# Side-chain replacements in a nanobody against a DUF2007 domain-containing protein

A phenylalanine at the end of a β-strand marks the site examined here on a DUF2007 domain-containing protein from Bacteroidales. Around it lie two helices, a short polar loop and a charged C-terminal tail. The binder is a nanobody (VHH) of 120 residues. Every structure and binding outcome described here is computed, not measured.

Target sequence: MAEELKTVAKFDNAMSAHITAGMLNENGIPAAVFGENSSYVSLNYVDPVEVKVNAADYDAAMALINSNDR

Starting nanobody: EVQLVESGGGLVQPGGSLTLSCAASGSVDGIRVMAWYRQAPGKKRELVAEIGRRGRAYYMDSVKGRFTISRDNAKNSVYLQMNSLRAEDTAVYYCAALQLTAEITYKTHWGQGTLVTVSS

Predicted structure:
């Protein structure tokens, strides 16, 4: 059964996304980075780089992310 | 429209100390996290330390205990005290600000960088 993924943060660069995903993984929340390799464009499009977690972990992931922002 | 200006870089001997400073100006509302990154020649830019609005700090393992990040919210400024410097700390250090522009969307602002050289 495929797990539903939810986006917990969007960044304008892959480095920030990987740091966030790493923090979540170190805290026991599986997280993955999406969009870092879709550099389809020389057209000035800026696709966000997204950090996603399983839907069941969304609230916990948001709490960890928000605690660092505070 | 956020401008970040770093200062404090220079040449220092191993075991020495430096303090880096960074001031943010412009449209600074929504800046949640301020950070120092570094990039050594031939390597990818890496996080050194970050600090939230309430002073919660995170450090990469190799600098923990030697570097201290601090923040002055009234001045929109972040500082990095670097002690017990080693040759491996040689890099261009970049100030960064992560600004929350929507519910979960961050825009990253970068300074121009300040060179730190640790050499005998």
């Amino acid at each position: 059964m495929a797990e539903e993924l939810k986006t917990v943060a969007k960044f304008d660069n892959a480095m920030s996304a990987h740091i966030t995903a790493g923090m979540l993984n170190e805290n026991g929340i599986p997280a993955a980075v999406f969009g870092e390799n879709s550099s389809y464009v020389s057209l000035n499009y800026v696709d966000p780089v997204e950090v996603k977690v399983n839907a069941a972990d969304y609230d916990a992931a948001m709490a960890l992310i928000n605690s660092n922002d505070r | 429209e956020v401008q970040l200006v770093e200062s404090g870089g220079g040449l220092v001997q191993p075991g020495g100390s430096l303090t880096l400073s960074c001031a943010a100006s412009g449209s600074v509302d929504g800046i949640r996290v301020m950070a120092w990154y570094r990039q050594a020649p031939g390597k990818k830019r890496e996080l050194v330390a970050e600090i939230g609005r309430r002073g919660r700090a995170y450090y990469m393992d190799s600098v923990k205990g030697r570097f201290t990040i601090s923040r002055d919210n009234a001045k929109n400024s972040v500082y990095l005290q670097m002690n017990s410097l080693r040759a491996e700390d040689t890099a261009v250090y970049y100030c960064a600000a992560l600004q929350l522009t929507a519910e979960i969307t961050y825009k990253t602002h970068w300074g121009q960088g300040t060179l730190v050289t640790v050499s005998s």

Numbering is sequential along each chain and follows no antibody scheme. In the starting model, CDR3 residues I104 and Y106 form backbone hydrogen bonds with target K10, while binder L98 and Y106 lie against the phenylalanine, target F11. Binder T108 bonds to target D12 and N13. Framework Y37 and L47 cover the target helix bearing M15 and I19, and arginines from CDR1 and CDR2 meet the tail.

Each trial is compared with the baseline, the best design up to that point. Replacements are carried forward only when they improve on it.

## Trial 1: I104→V and Y106→F

Swapped into the baseline, I104→V and Y106→F impair predicted binding. Both CDR3 positions keep their backbone bonds to target K10. The shorter valine trades target T7 for A9, and phenylalanine stays against target F11 but lacks the hydroxyl that bonds to D69. This trial alone cannot assign the loss to either replacement.

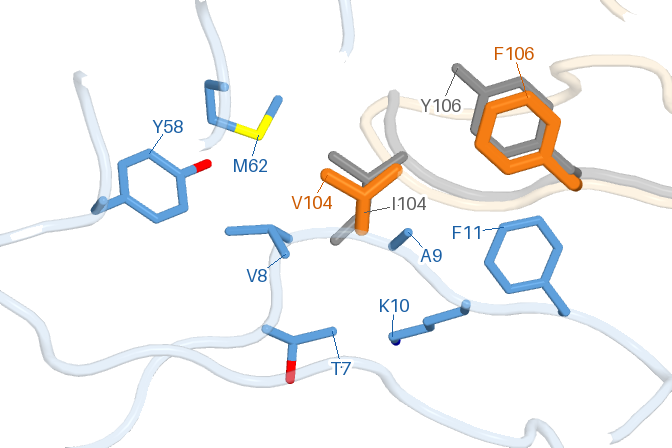
I104→V and Y106→F near target T7, K10, F11 and M62, with old side chains gray, new ones orange and target residues blue. The close-ups each come from a single predicted structure, whose polar contacts are dashed; the description keeps to bonds found in a majority of the models.

## Trial 2: R56→N and T108→Y

The R56→N and T108→Y replacements sharply reduce predicted affinity. In the baseline, CDR2 R56 bonds to target S67 and rests on N68, while CDR3 T108 bonds to target D12 and N13. The variant cannot be placed reliably, so its contacts are unknown. A bulky ring may suit the polar loop poorly, but shortening residue 56 could also contribute.

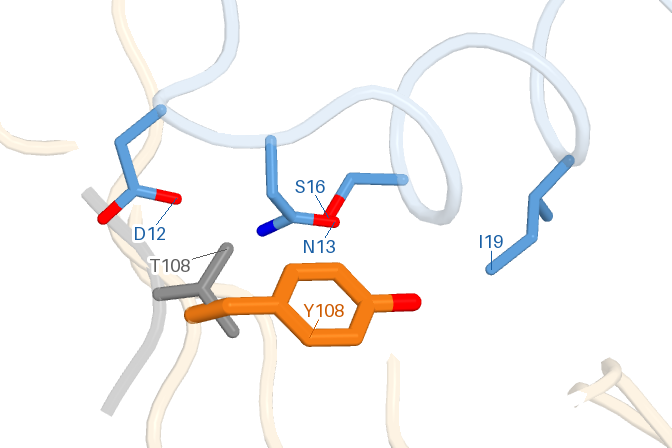
T108→Y with target D12, N13, S16 and I19.

## Trial 3: R53→E and Y106→L

Against the baseline, the variant with R53→E and Y106→L loses on predicted affinity. CDR2 R53 grazes target D69 and R70, whereas glutamate finds no lasting partner. The nanobody also docks differently: residue 106 leaves target K10 and F11 for a patch including L5, P30 and V53. Loss of the aromatic ring or repulsion from target D69 could disfavor the original pose.

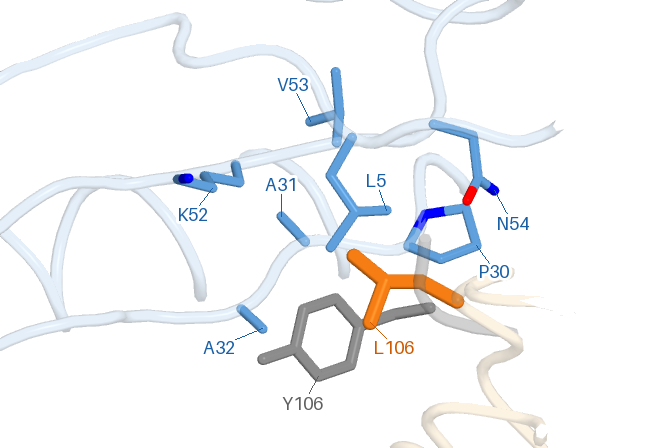
Y106→L, with the old binder laid onto the new pose, near target L5, P30, V53 and N54.

## Trial 4: I104→L and T108→Q

Together, I104→L and T108→Q greatly destabilize the modelled complex. Baseline I104 fits against target T7, V8, K10 and M62, and binder T108 holds the adjacent loop. No dependable pose emerges for the variant. Both replacements remove β-branched residues, which favor an extended backbone, so one possibility is that CDR3 pairs less readily with the target strand.

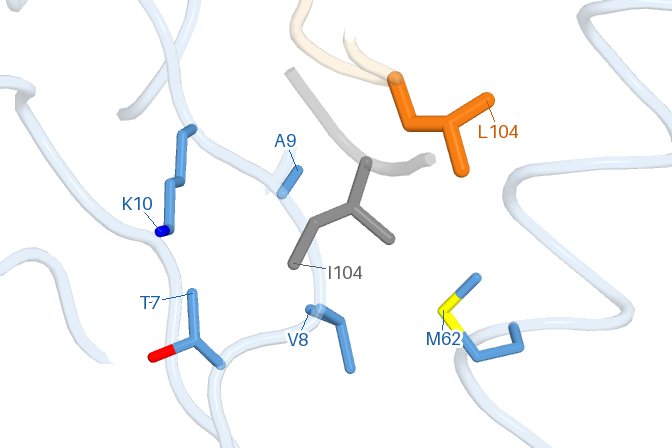
I104→L, with the variant laid onto the earlier pose, near target T7, V8, K10 and M62.

## Trial 5: R32→F and G52→S

Introducing R32→F and G52→S does not appreciably alter predicted binding. In CDR1, residue 32 shifts from target D69 to R70, and in CDR2, serine remains as marginal to the tail as glycine. One tail contact may simply compensate for the other.

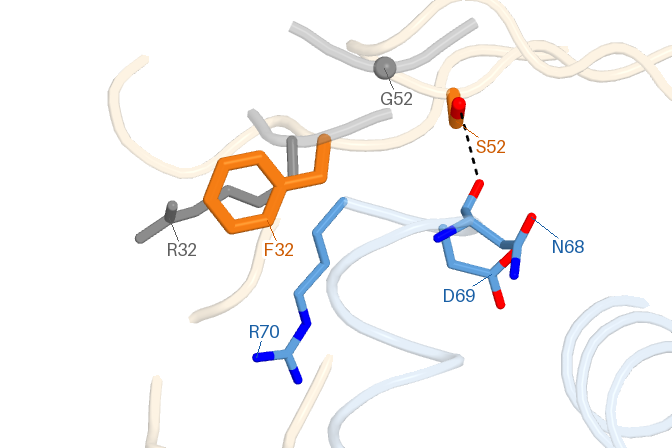
R32→F and G52→S beside target N68, D69 and R70.

## Trial 6: R53→Q and Y58→F

The R53→Q and Y58→F replacements are about neutral for predicted affinity. Both CDR2 positions are peripheral in this baseline. Glutamine brushes the tail much as arginine does, and residue 58 gives up only a faint contact with target E26, so there appears to be little to lose.

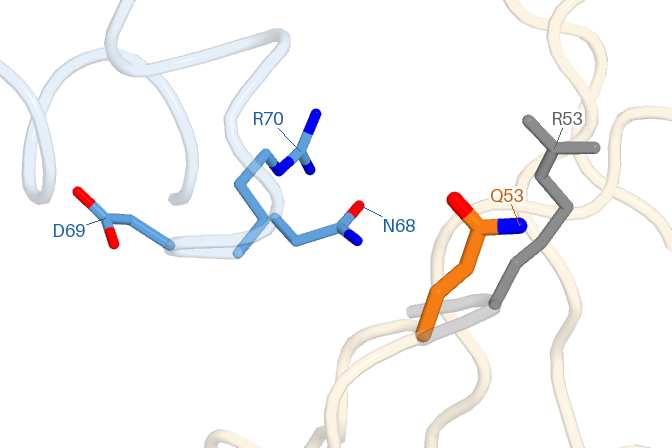
R53→Q beside target N68, D69 and R70.

## Trial 7: G30→N

The G30→N variant ties with the baseline on computed affinity. Neither glycine nor asparagine at this CDR1 position engages the target consistently, which fits the lack of effect. The starting design remains the baseline.

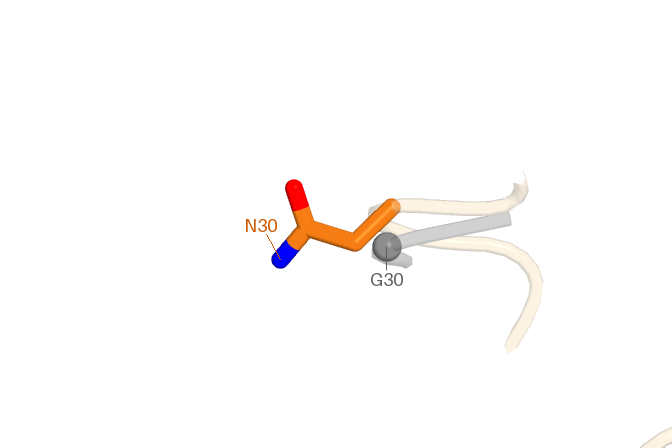
G30→N, with no target residue close enough to be drawn.

## Trial 8: L98→E

L98→E stabilizes the predicted complex and is carried forward. Leucine at this CDR3 position lies against target F11, whereas glutamate hydrogen-bonds to S16 on the neighboring target helix. Binder T108 loses a side-chain bond to target D12. The net gain suggests that a polar partner for the serine hydroxyl is worth more here than additional hydrophobic cover for the ring.

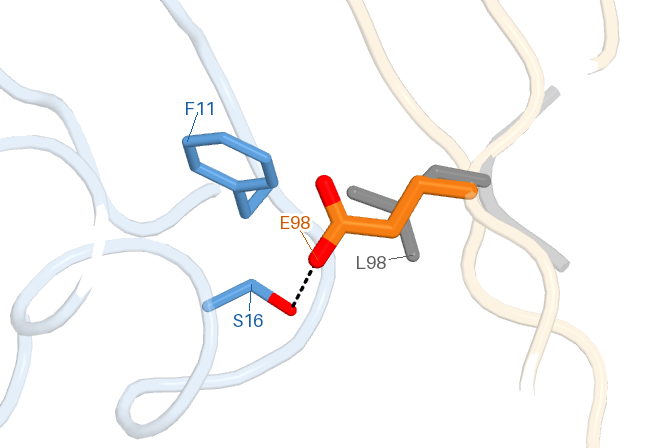
L98→E with target F11 and S16.

## Trial 9: D29→S

Placed in the new baseline, D29→S leaves predicted binding essentially as it is. This CDR1 position has no persistent target contact with either side chain, and removing its negative charge brings no evident benefit by itself.

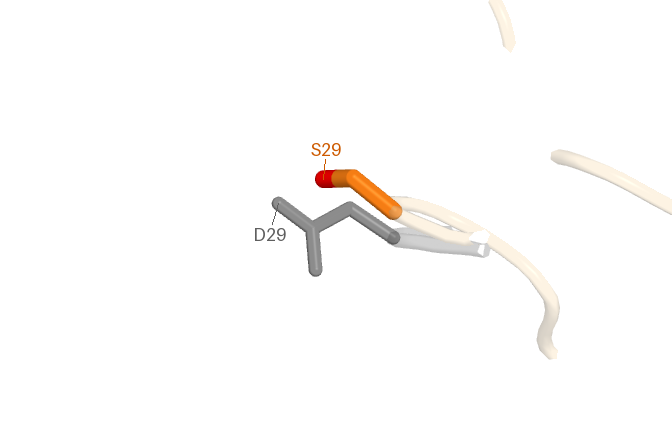
D29→S, with no target residue near enough to show.

## Trial 10: G52→A

The G52→A replacement is neutral with respect to expected affinity. The added methyl group in CDR2 firms up a glancing contact with target N68. Binder R54 gains a backbone bond to target R70, and contact with target D69 is gained by binder Y106 but lost by R53. These rearrangements seem to offset one another.

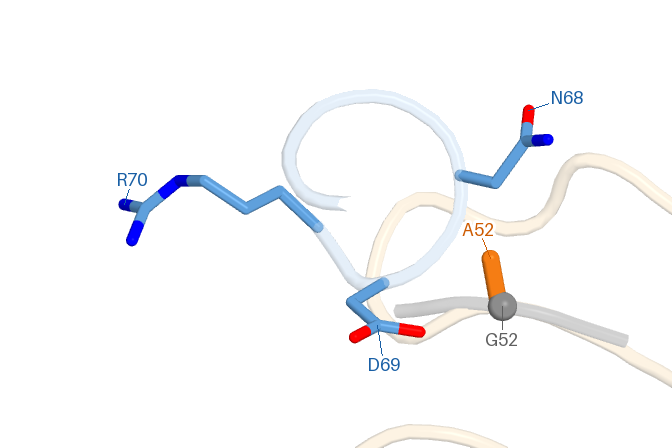
G52→A beside target N68, D69 and R70.

## Trial 11: V33→I and Y106→F

Against the baseline, the V33→I and Y106→F variant ties on predicted affinity. CDR1 residue 33 only skims target N68 and D69 in either form. Binder F106 loses the hydrogen bond to target D69 but retains the contacts with A9, K10 and F11. The hydroxyl thus appears dispensable, which points tentatively to I104→V as the liability in trial 1.

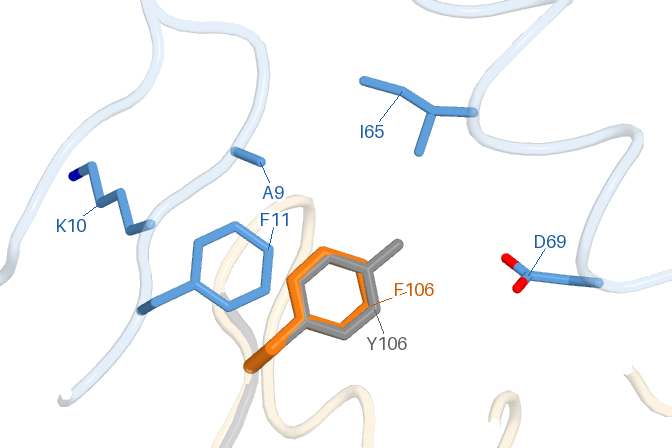
Y106→F among target A9, K10, F11, I65 and D69.

## Trial 12: D29→S and A102→G

Combined, D29→S and A102→G stabilize the modelled complex, and both enter the baseline. Neither position makes sustained contact with the target, and binder T105 loses its contact with target K10, so the contacts do not explain the gain. Because D29→S alone is neutral, A102→G is implicated, by itself or in combination. Glycine may let CDR3 turn with less strain.

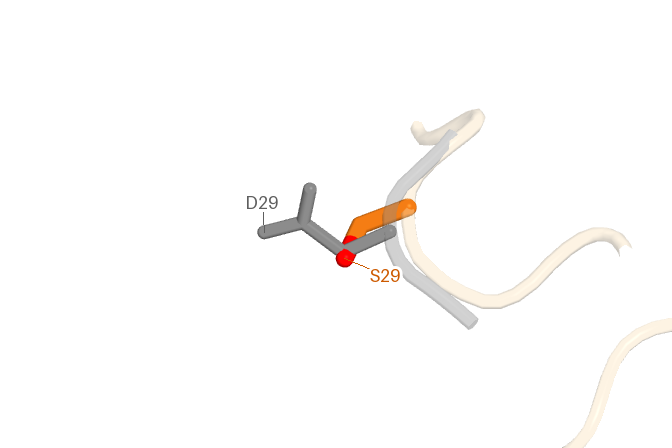
D29→S, with no target residue within drawing range.

## Trial 13: G52→K and R54→E

Swapped into the baseline, G52→K and R54→E weaken predicted binding. In this baseline, CDR2 R54 has a salt bridge and a backbone bond with target D69, whereas glutamate scarcely reaches the tail. The new lysine meets target N68, but binder R56 loses its hold on that residue and binder R32 leaves target R70. Charge repulsion at position 54 and crowding at position 52 are both plausible causes.

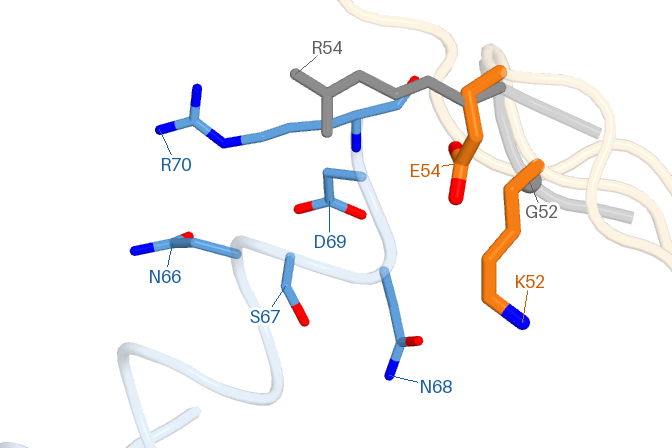
G52→K and R54→E near target S67, N68, D69 and R70.

## Trial 14: G30→N and R54→T

The G30→N and R54→T replacements enhance predicted affinity, and both are retained. Binder N30 remains off the interface, and T54 gives up the salt bridge and backbone bond to target D69. That aspartate instead gains a backbone bond with binder R53 and a contact with V33, while binder R32 and Y37 release target R70 and I19, respectively.

Since G30→N is neutral on an earlier baseline, R54→T is the likelier contributor. A small, uncharged residue may let the tail settle against neighboring binder residues without the repulsion expected from glutamate.

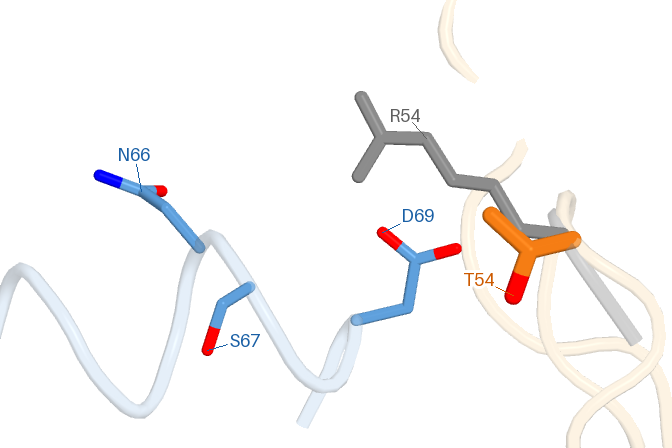
R54→T near target N66, S67 and D69.

## Trial 15: Y106→F

The Y106→F variant matches the baseline on computed affinity. Both rings lie against target A9 and F11 with the backbone bond to K10 intact, and binder Y37 regains target I19. This isolated replacement supports the inference that the hydroxyl adds little. Tyrosine stays.

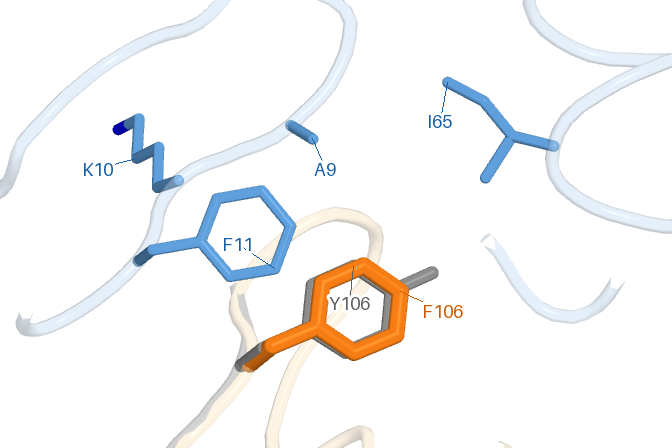
Y106→F with target A9, K10, F11 and I65.

## Trial 16: R56→Y and Y106→W

R56→Y with Y106→W destabilizes the predicted complex. Binder residue 56 loses its hydrogen bond to target N68 and lies against D69 and R70 instead. Tryptophan keeps target K10 and F11 but exchanges A9 for I65. Binder R32, V33 and R53 all lose interactions with target D69, suggesting that one or both new rings displace the tail.

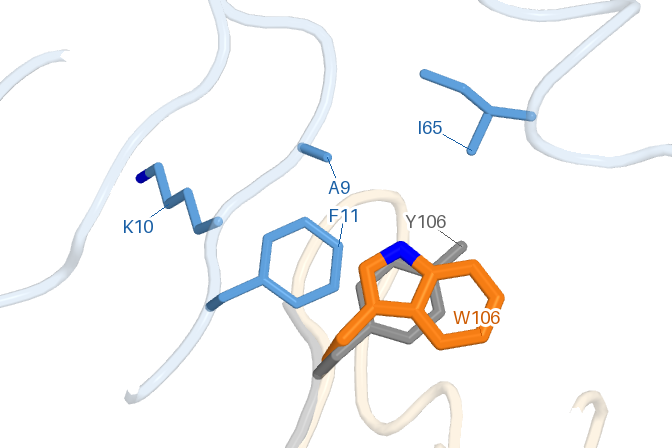
Y106→W with target A9, K10, F11 and I65.

## Trial 17: R53→A and T108→Y

Introduced into the baseline, R53→A and T108→Y severely impair predicted binding. Alanine cannot keep the salt bridge that binder R53 now makes with target D69, and it contacts target N68 instead. Tyrosine abandons target D12 and N13 for F11, S16 and I19. Binder E98 loses its bond to target S16, and binder Y37 loses target M15. The ring may intrude where the glutamate binds, although T108→Y is isolated neither here nor in trial 2.

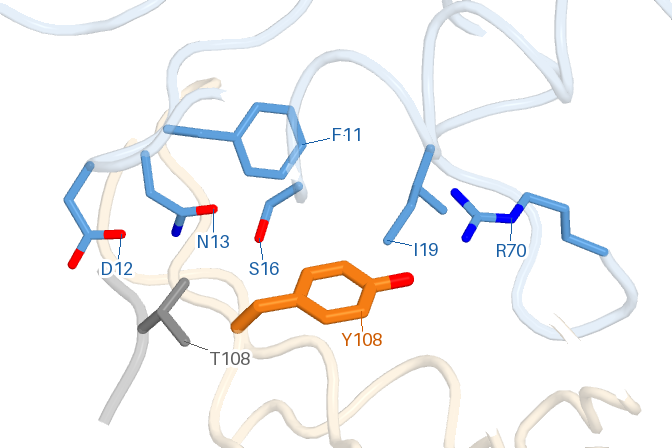
T108→Y among target F11, D12, N13, S16 and I19.

## Trial 18: T108→R

The T108→R replacement reduces predicted affinity. Arginine preserves the backbone bond to target D12 and the hydrogen bond to N13, and lies more fully against the latter. However, framework W110 loses contact with target M15. A long side chain here may disturb the neighboring fit even when the loop bonds survive.

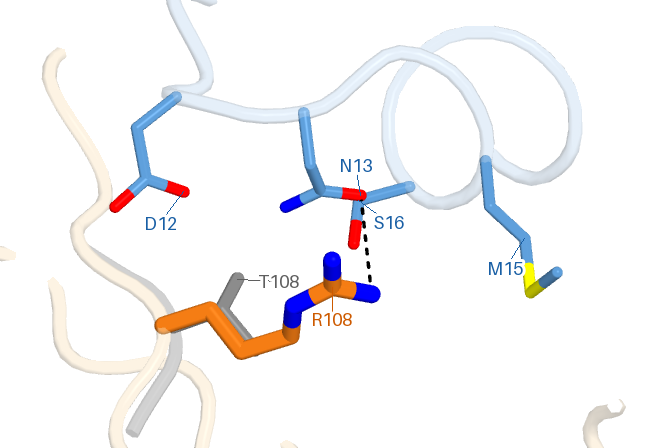
T108→R with target D12, N13, M15 and S16.

## The design with D29→S, G30→N, R54→T, L98→E and A102→G

The best design is the baseline established in trial 14. It is predicted to bind far better than the starting nanobody, and its interface is modelled with confidence.

Final nanobody: EVQLVESGGGLVQPGGSLTLSCAASGSVSNIRVMAWYRQAPGKKRELVAEIGRTGRAYYMDSVKGRFTISRDNAKNSVYLQMNSLRAEDTAVYYCAAEQLTGEITYKTHWGQGTLVTVSS

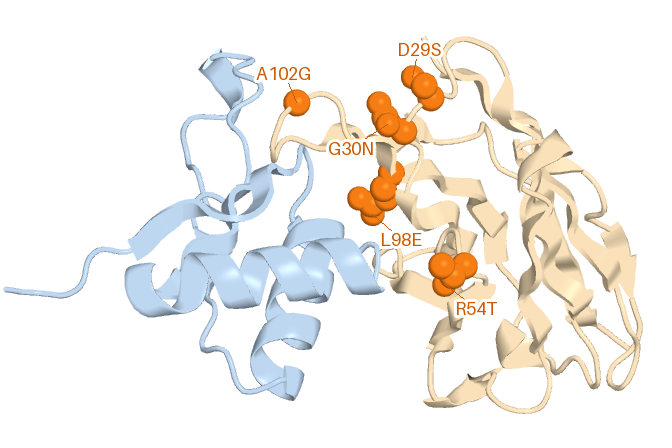
The whole final complex, with the target pale blue, the binder pale orange and side chains that differ from the start as orange spheres.

## What the predictions favor

Along the target strand, the predictions favor a CDR3 whose backbone pairs with target K10. Isoleucine at binder position 104 fits against target T7, V8 and M62, and either tyrosine or phenylalanine at 106 covers target A9 and F11. Compact, polar threonine at 108 suits target D12 and N13. Glutamate is preferred to leucine at 98, where it bonds to target S16 and, in the final model, joins binder E50 in salt bridges to target R70. Glycine at 102 probably helps indirectly.

On the helix, binder Y37, L47 and W110 provide hydrophobic cover for target M15 and I19, although these positions are not varied. At the tail, the favored design pairs binder R32 and R53 with target D69 and binder R56 with target N68, leaving a small, neutral residue at 54.

The predictions argue against larger side chains at binder position 108, where every replacement tried accompanies a loss. On weaker evidence from paired replacements, they also disfavor valine or leucine at 104, leucine or tryptophan at 106, lysine at 52, removal of R56, and glutamate at 53 or 54 beside target D69.